Researcher: The target, a GIY-YIG domain-containing protein from Arthrobacter sp. SW1, has this sequence: MPFAYMLRCSDGSYYVGSTQNLEIRLAQHQTGEGAAYTRRRRPVELVWFEEYARVDEAFAREKQVQGWSRAKREALIAGRYADLPRLSANRGSHGRQ

The starting design, an 84-residue minibinder, is: SKLEFVAEVRKKIEEAGDDPEAIAALIKELAEKFPEVVGDKYADEIANLDSVADQIDEFPEVYQKGLEHGLEIIKSLADKIEAE

Here is the predicted structure of the unmutated complex.
Amino acid sequence: MPFAYMLRCSDGSYYVGSTQNLEIRLAQHQTGEGAAYTRRRRPVELVWFEEYARVDEAFAREKQVQGWSRAKREALIAGRYADLPRLSANRGSHGRQ
Amino acid sequence: SKLEFVAEVRKKIEEAGDDPEAIAALIKELAEKFPEVVGDKYADEIANLDSVADQIDEFPEVYQKGLEHGLEIIKSLADKIEAE
């Protein structure tokens, strides 16, 4: 099953990836058998994931999220992606879009 | 120095040319080396490059797109270091 996913690292940075087996990949990151970046920044927390039917869909989403600002990634984590315009207004003086 | 490292990076990009295996090897090499040179300053870009390197061979269907994406990250990092 292709997934795109995001980890929050111990230093507050984010790691975005894709994988065909999220459970195995997350375990690798947690035990230090994953990527070098996350190994040095454990513990890591899975903060977002989405399942896709196709690998190219998961990869395209990964690339998209890797290009997003920290604010957009935070909104994605909170399940507020569709609310980004409202979130901007809500972060203003009256807290609504 | 950081500028000597960037010069080496650009030379290796040119030497790899259009050879997919050489590009993949370069992505994997630089994912390990950039953190040693720049520390935490470009953490998001380092994380993205490391992610590409970690999974480049996993998905044959997107292999070429992965190579292109990895090179874009490398070139962006090199540009940022030179702009310092």
């Amino acid at each position: 099953m292709p997934f795109a996913y995001m980890l929050r690292c111990s230093d507050g940075s984010y790691y975005v990836g894709s994988t065909q087996n999220l459970e195995i990949r997350l375990a690798q990151h947690q035990t230090g058998e994953g990527a070098a970046y996350t190994r040095r920044r454990r513990p890591v927390e899975l903060v977002w994931f989405e399942e896709y039917a196709r690998v190219d869909e998961a990869f395209a989403r990964e690339k998209q999220v890797q290009g997003w600002s920290r604010a957009k990634r935070e909104a994605l984590i909170a399940g507020r992606y569709a609310d980004l315009p409202r979130l901007s207004a809500n972060r203003g003086s009256h807290g609504r879009q | 120095s950081k500028l000597e490292f960037v010069a080496e990076v650009r030379k290796k990009i040119e030497e790899a040319g259009d050879d997919p295996e050489a590009i993949a090897a370069l992505i994997k090499e630089l994912a390990e080396k950039f953190p040693e040179v720049v520390g935490d300053k470009y953490a998001d870009e380092i994380a993205n490059l490391d992610s590409v390197a970690d999974q480049i061979d996993e998905f044959p269907e997107v292999y070429q797109k992965g190579l292109e994406h990895g090179l874009e990250i490398i070139k962006s990092l090199a540009d940022k270091i030179e702009a310092e």

Where do they meet?

Modeller: Every structure and binding outcome here is a computer prediction, not a measurement. The binder's third helix lies along the target's strand from Tyr15 to Ser18, also reaching target Arg25, Tyr37, Glu62, Gln66 and Arg73. The following loop and fourth helix cover target Val55, Phe59 and Lys63.

Researcher: The first step pairs two binder swaps, F5Y and G66R. Phe5, in the first helix, has no steady target contact, and Gly66, in the fourth, only grazes target Phe59. Which way does predicted affinity shift?

Modeller: Upward, so both swaps enter the current lead. Arg66 rests against target Phe59, hydrogen-bonds to Ser18 and forms a salt bridge with Glu62. Binder Asp44 also pairs with target Arg70, while binder Gln55 loses one bond to Ser18. Tyr5 makes no lasting contact, so filling the space at position 66 is the likelier cause, though neither swap is tested alone.

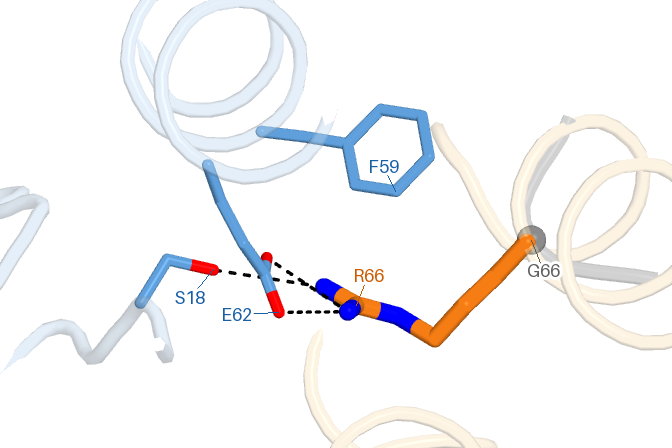
G66R beside target Ser18, Phe59 and Glu62, with the old side chain gray, the new one orange and target residues blue. Here and below, any dashes link polar atoms that lie close in one sampled model; the text follows the consensus of the predictions, so the two can differ.

Researcher: Binder Gln55, in the third helix, touches target Gly17 and hydrogen-bonds to Glu62 and the Ser18 backbone. Would Q55I be an upgrade?

Modeller: No, a large predicted downgrade, and the variant finds no reliable placement on the target. Isoleucine's side chain cannot hydrogen-bond, so it probably leaves those polar groups unpartnered.

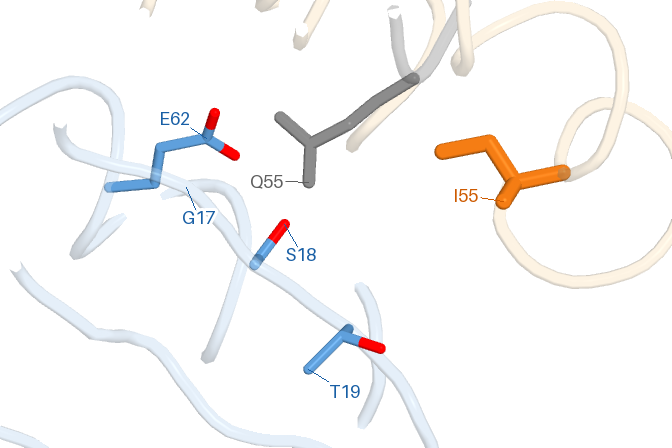
Q55I overlaid on the earlier pose, with target Gly17, Ser18, Thr19 and Glu62.

Researcher: One turn earlier, binder Ser51 sits against target Tyr15 and hydrogen-bonds to Glu62, Gln66 and the Val16 backbone. Claim: S51K and the current lead bind about equally. True or false?

Modeller: False; the variant is predicted to bind far worse, with no dependable pose. Lysine might seem a good partner for Glu62, but it is probably too long for a spot so near the target's backbone.

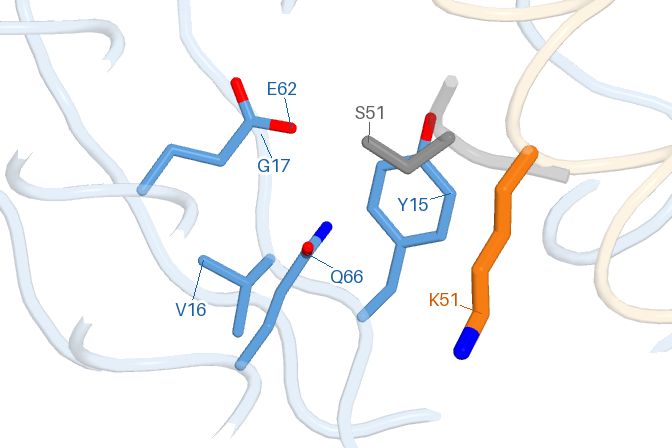
S51K with target Tyr15, Val16, Gly17, Glu62 and Gln66.

Researcher: The next step combines S51I, at that same serine, with E58N, where the binder's glutamate forms a salt bridge with target Arg25. True or false: this variant binds less tightly than the current lead.

Modeller: True, much less tightly in the prediction. Ile51 touches target Tyr15 and Tyr37 but makes none of serine's hydrogen bonds, and Asn58 meets Arg25 without a charge to pair. Binder Glu61 gains a bond to target Gln20, but other contacts go, including binder Gln55's bond to Glu62. Either swap could be responsible.

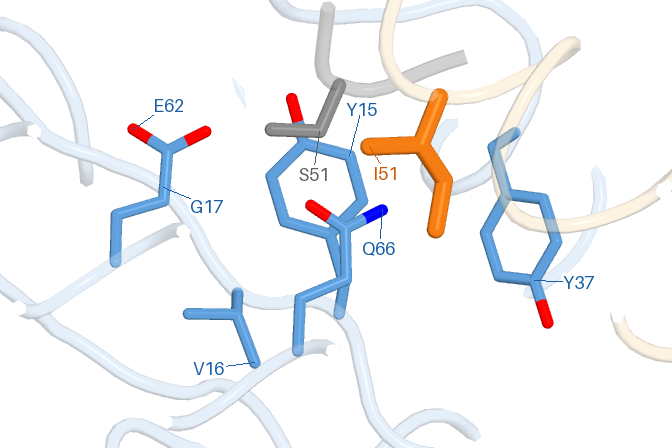
S51I with target Tyr15, Val16, Tyr37 and Glu62.

Researcher: Does S51Y, which moves the hydroxyl beside target Tyr15 and Val16 out onto a ring, bind more tightly or more loosely than the current lead?

Modeller: Far more loosely, by the prediction, and no convincing complex emerges. The ring likely needs more room than the site offers.

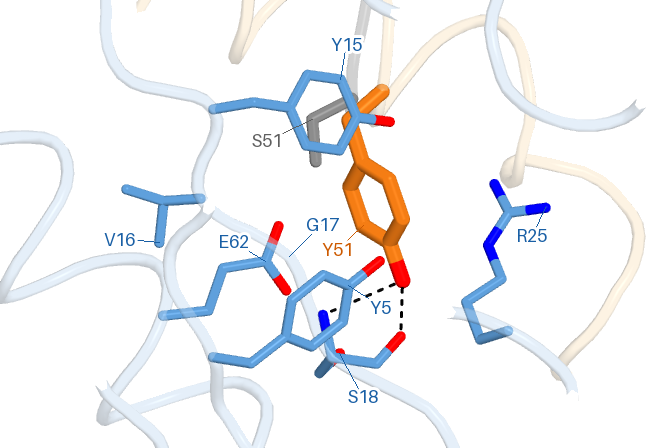
S51Y with target Tyr15, Val16, Ser18 and Glu62.

Researcher: Binder Asp54, in the third helix, forms a salt bridge with target Arg25 and touches Ala35. Which way does D54P move affinity?

Modeller: Downward; predicted affinity drops sharply and the pose becomes uncertain. Proline removes the charge and lacks the backbone NH a helix relies on, so it may cost both the salt bridge and the helix's shape.

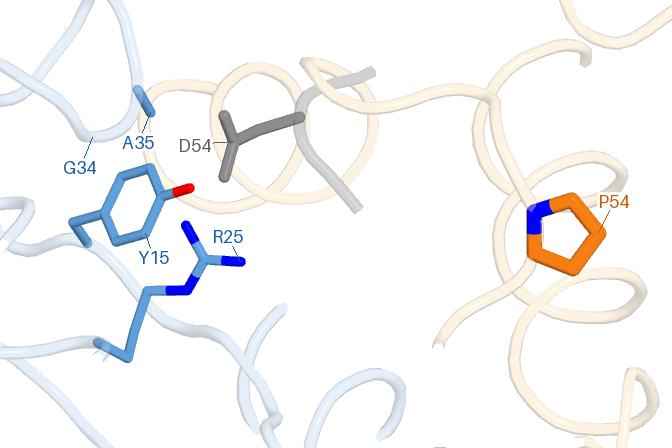
D54P overlaid on the earlier pose, with target Tyr15, Arg25, Gly34 and Ala35.

Researcher: Earlier in that helix, binder Ala47 leans on target Tyr37. Suppose A47S is swapped in. Is that an upgrade?

Modeller: Yes, a predicted upgrade, and it joins the current lead. Ser47 keeps the Tyr37 contact and adds a hydrogen bond to the backbone of target Tyr14, although binder Val62 slips off target Val55. The hydroxyl probably satisfies a backbone group while adding little bulk.

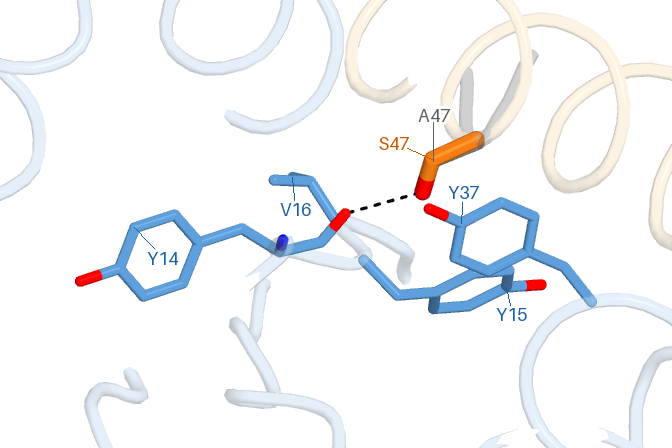
A47S with target Tyr14, Tyr15, Val16 and Tyr37.

Researcher: Binder Ser51 now touches target Tyr15 and bonds to Glu62 and the Val16 backbone. Claim: S51T binds about as well as the current lead. True or false?

Modeller: False; it is predicted to bind far worse. Thr51 keeps the Tyr15 and Val16 contacts, and binder Glu58 gains a bond to target Thr19, but both Thr51 and binder Gln55 lack a bond to target Glu62. Even one extra methyl seems enough to disturb this network.

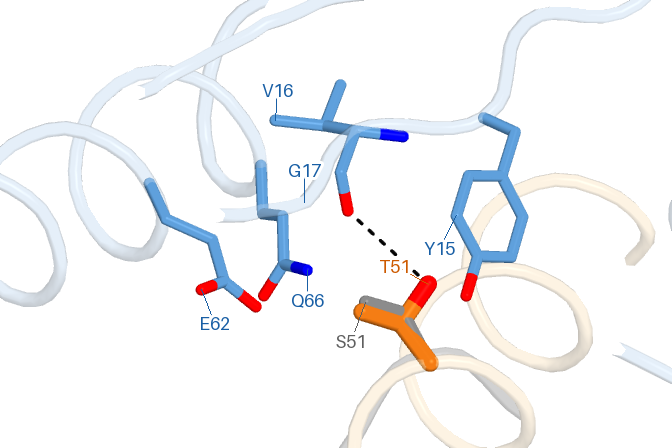
S51T with target Tyr15, Val16, Glu62 and Gln66.

Researcher: In the current lead, binder Arg66 lies against target Phe59 and forms a salt bridge with Glu62. True or false: R66Y binds less tightly.

Modeller: False; it is predicted to bind more tightly and becomes the current lead. Tyr66 rests on both target residues and hydrogen-bonds to Glu62. Binder Gln55 and Val62 also regain contact with target Gly17 and Val55, respectively. The ring likely covers this patch better, while its hydroxyl still gives the glutamate a partner.

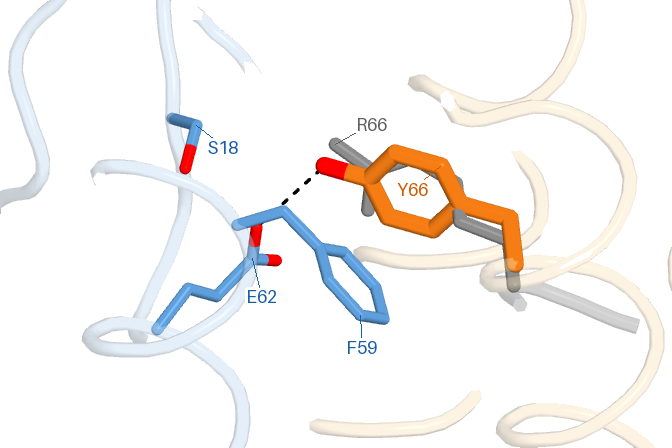
R66Y with target Ser18, Phe59 and Glu62.

Researcher: The next step pairs V62I with Y66R. Binder Val62, in the loop, touches target Val55, Asp56 and Phe59, and Tyr66 has the contacts just described. Tighter or looser?

Modeller: Looser, according to the prediction. Ile62 touches the same residues as valine. Arg66 meets target Phe59 and bonds to Ser18 but no longer engages Glu62, and the binder loses some packing on target Gly17 and Ser18. Given the previous step, giving up tyrosine may explain the drop; isoleucine's own effect is unclear.

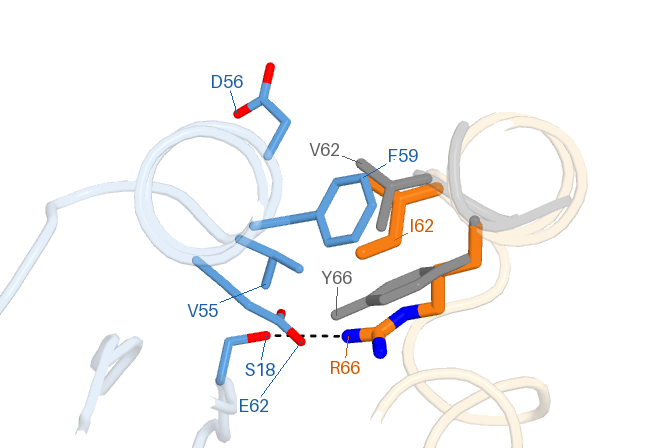
V62I and Y66R with target Ser18, Val55, Asp56, Phe59 and Glu62.

Researcher: S51H puts a polar ring where the binder's serine meets target Tyr15, Val16 and Glu62. Which way does affinity go?

Modeller: Downward, and steeply, in the prediction. His51 hydrogen-bonds to target Tyr15, Glu62 and the Ser18 backbone and touches Gly17. But the Val16 bond goes, and binder Gln55 loses its hold on Gly17, Ser18 and Glu62. The larger residue appears to win its contacts by displacing its neighbour.

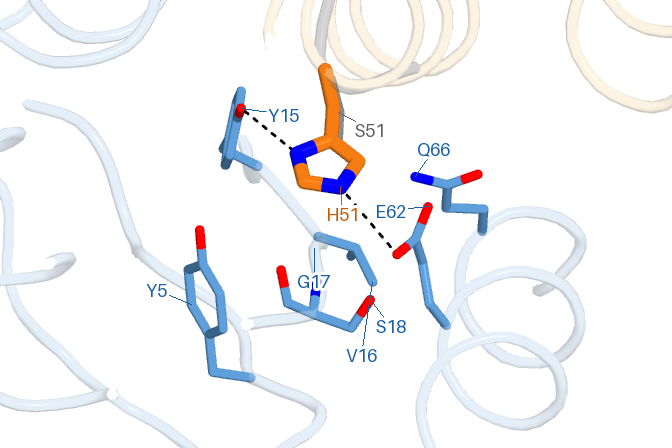
S51H with target Tyr15, Val16, Gly17, Ser18 and Glu62.

Researcher: Binder His69, in the fourth helix, rests on target Phe59 and Lys63 and hydrogen-bonds to Gln66. Would H69D be an upgrade?

Modeller: No, it is computed to be a major downgrade. Asp69 forms a salt bridge with Lys63 but gives up Phe59 and Gln66. Binder Ser47 and Asn48 also lose their bonds to the target backbone. Neither the charge pair nor the new contacts with target Ala36 and Thr19 seem to make up for that.

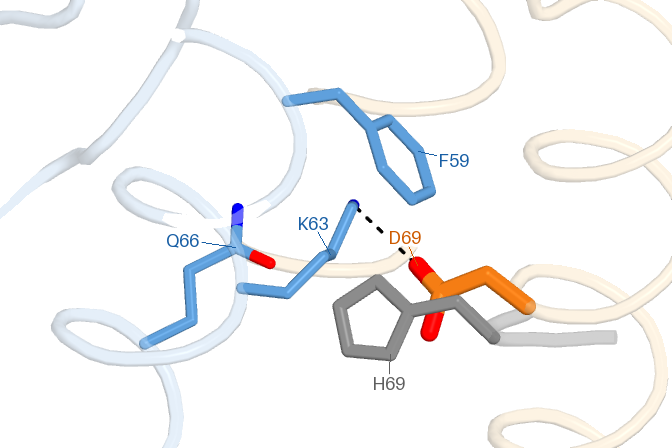
H69D with target Phe59, Lys63 and Gln66.

Researcher: Now take N48E with E61H. Binder Asn48, in the third helix, touches target Gln66 and bonds to its backbone, while Glu61, in the loop, just brushes target Val55. Claim: the variant binds about as well as the current lead.

Modeller: False; predicted binding is far worse, with no trustworthy pose. Glutamate cannot donate a hydrogen bond as asparagine's amide can, which makes N48E the likelier culprit, but the two effects cannot be separated.

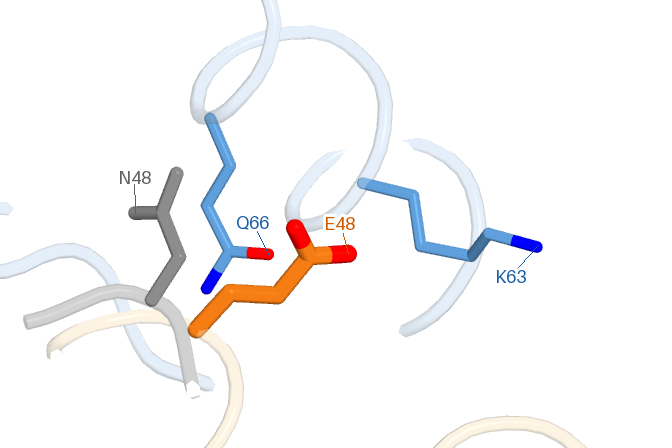
N48E with target Lys63 and Gln66.

Researcher: Another step combines S47D and Y66F. Binder Ser47 bonds to the target's Tyr14 backbone and touches Tyr37; binder Tyr66 lies on target Phe59 and Glu62, bonding to the latter. True or false: this binds less tightly.

Modeller: True, far less tightly in the model, and without a credible placement. Aspartate brings a charge close to the target backbone, and phenylalanine lacks the hydroxyl for Glu62. Either change or both may matter.

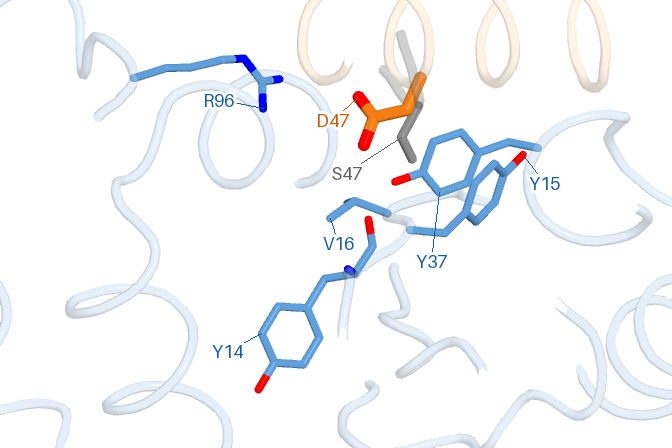
S47D with target Tyr14, Tyr15, Val16 and Tyr37.

Researcher: With S51W replacing the binder serine next to target Tyr15, Val16 and Glu62, is binding tighter or looser?

Modeller: Much looser, the prediction says, with no settled pose. Tryptophan is the largest side chain, and crowding is again the likely reason.

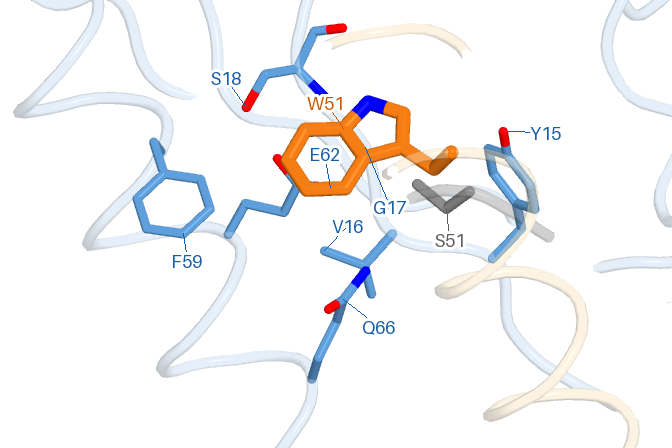
S51W overlaid on the earlier pose, with target Tyr15, Val16, Gly17 and Glu62.

Researcher: Binder Asp44, early in the third helix, forms a salt bridge with target Arg73. Which way does D44S shift affinity?

Modeller: Neither way; predicted affinity is about the same, and the current lead stays. Ser44 hydrogen-bonds to Arg73, so a neutral polar partner seems sufficient here.

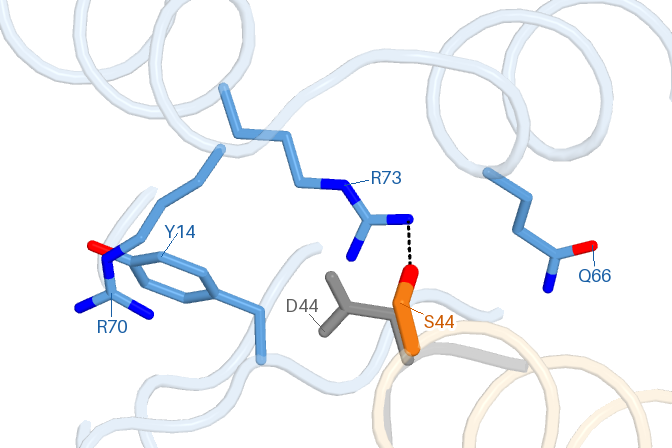
D44S with target Tyr14, Gln66, Arg70 and Arg73.

Researcher: Which design comes out best overall?

Modeller: The one carrying F5Y, A47S and G66Y, the last reached by way of arginine. It is predicted to bind far better than the start, and its modelled interface is confident. Its sequence is: SKLEYVAEVRKKIEEAGDDPEAIAALIKELAEKFPEVVGDKYADEISNLDSVADQIDEFPEVYQKYLEHGLEIIKSLADKIEAE

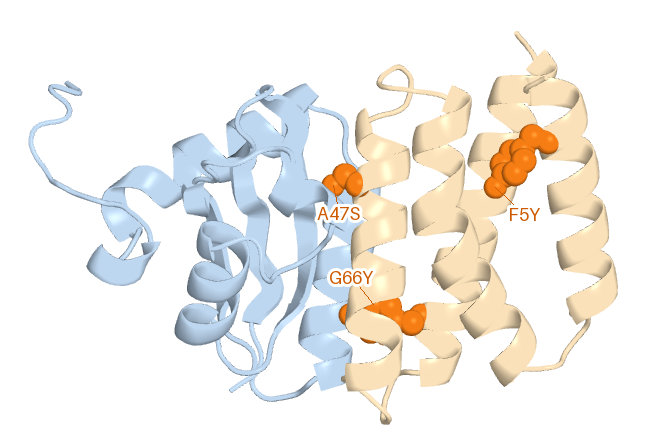
The final complex, with the target pale blue, the binder pale orange and side chains that differ from the start as orange spheres.

Researcher: What does this target want from a binder?

Modeller: Along the target's strand, the predictions favor precisely sized polar side chains: binder Ser47 for the Tyr14 backbone, Ser51 for the Val16 backbone and Glu62, and Gln55 for the Ser18 backbone and Glu62. Every replacement tried at 51 is larger than serine and fares far worse.

Over target Phe59, they favor rings that also hydrogen-bond, namely binder Tyr66 and His69, with binder Val62 and Phe59 packing around target Val55. They support keeping Asp54 opposite target Arg25 and, less certainly, Asn48 against target Gln66, while position 44 accepts aspartate or serine.

They argue against bulk at 51, a nonpolar residue at 55, proline in the contact helix, and trading the ring at 69 for a salt bridge.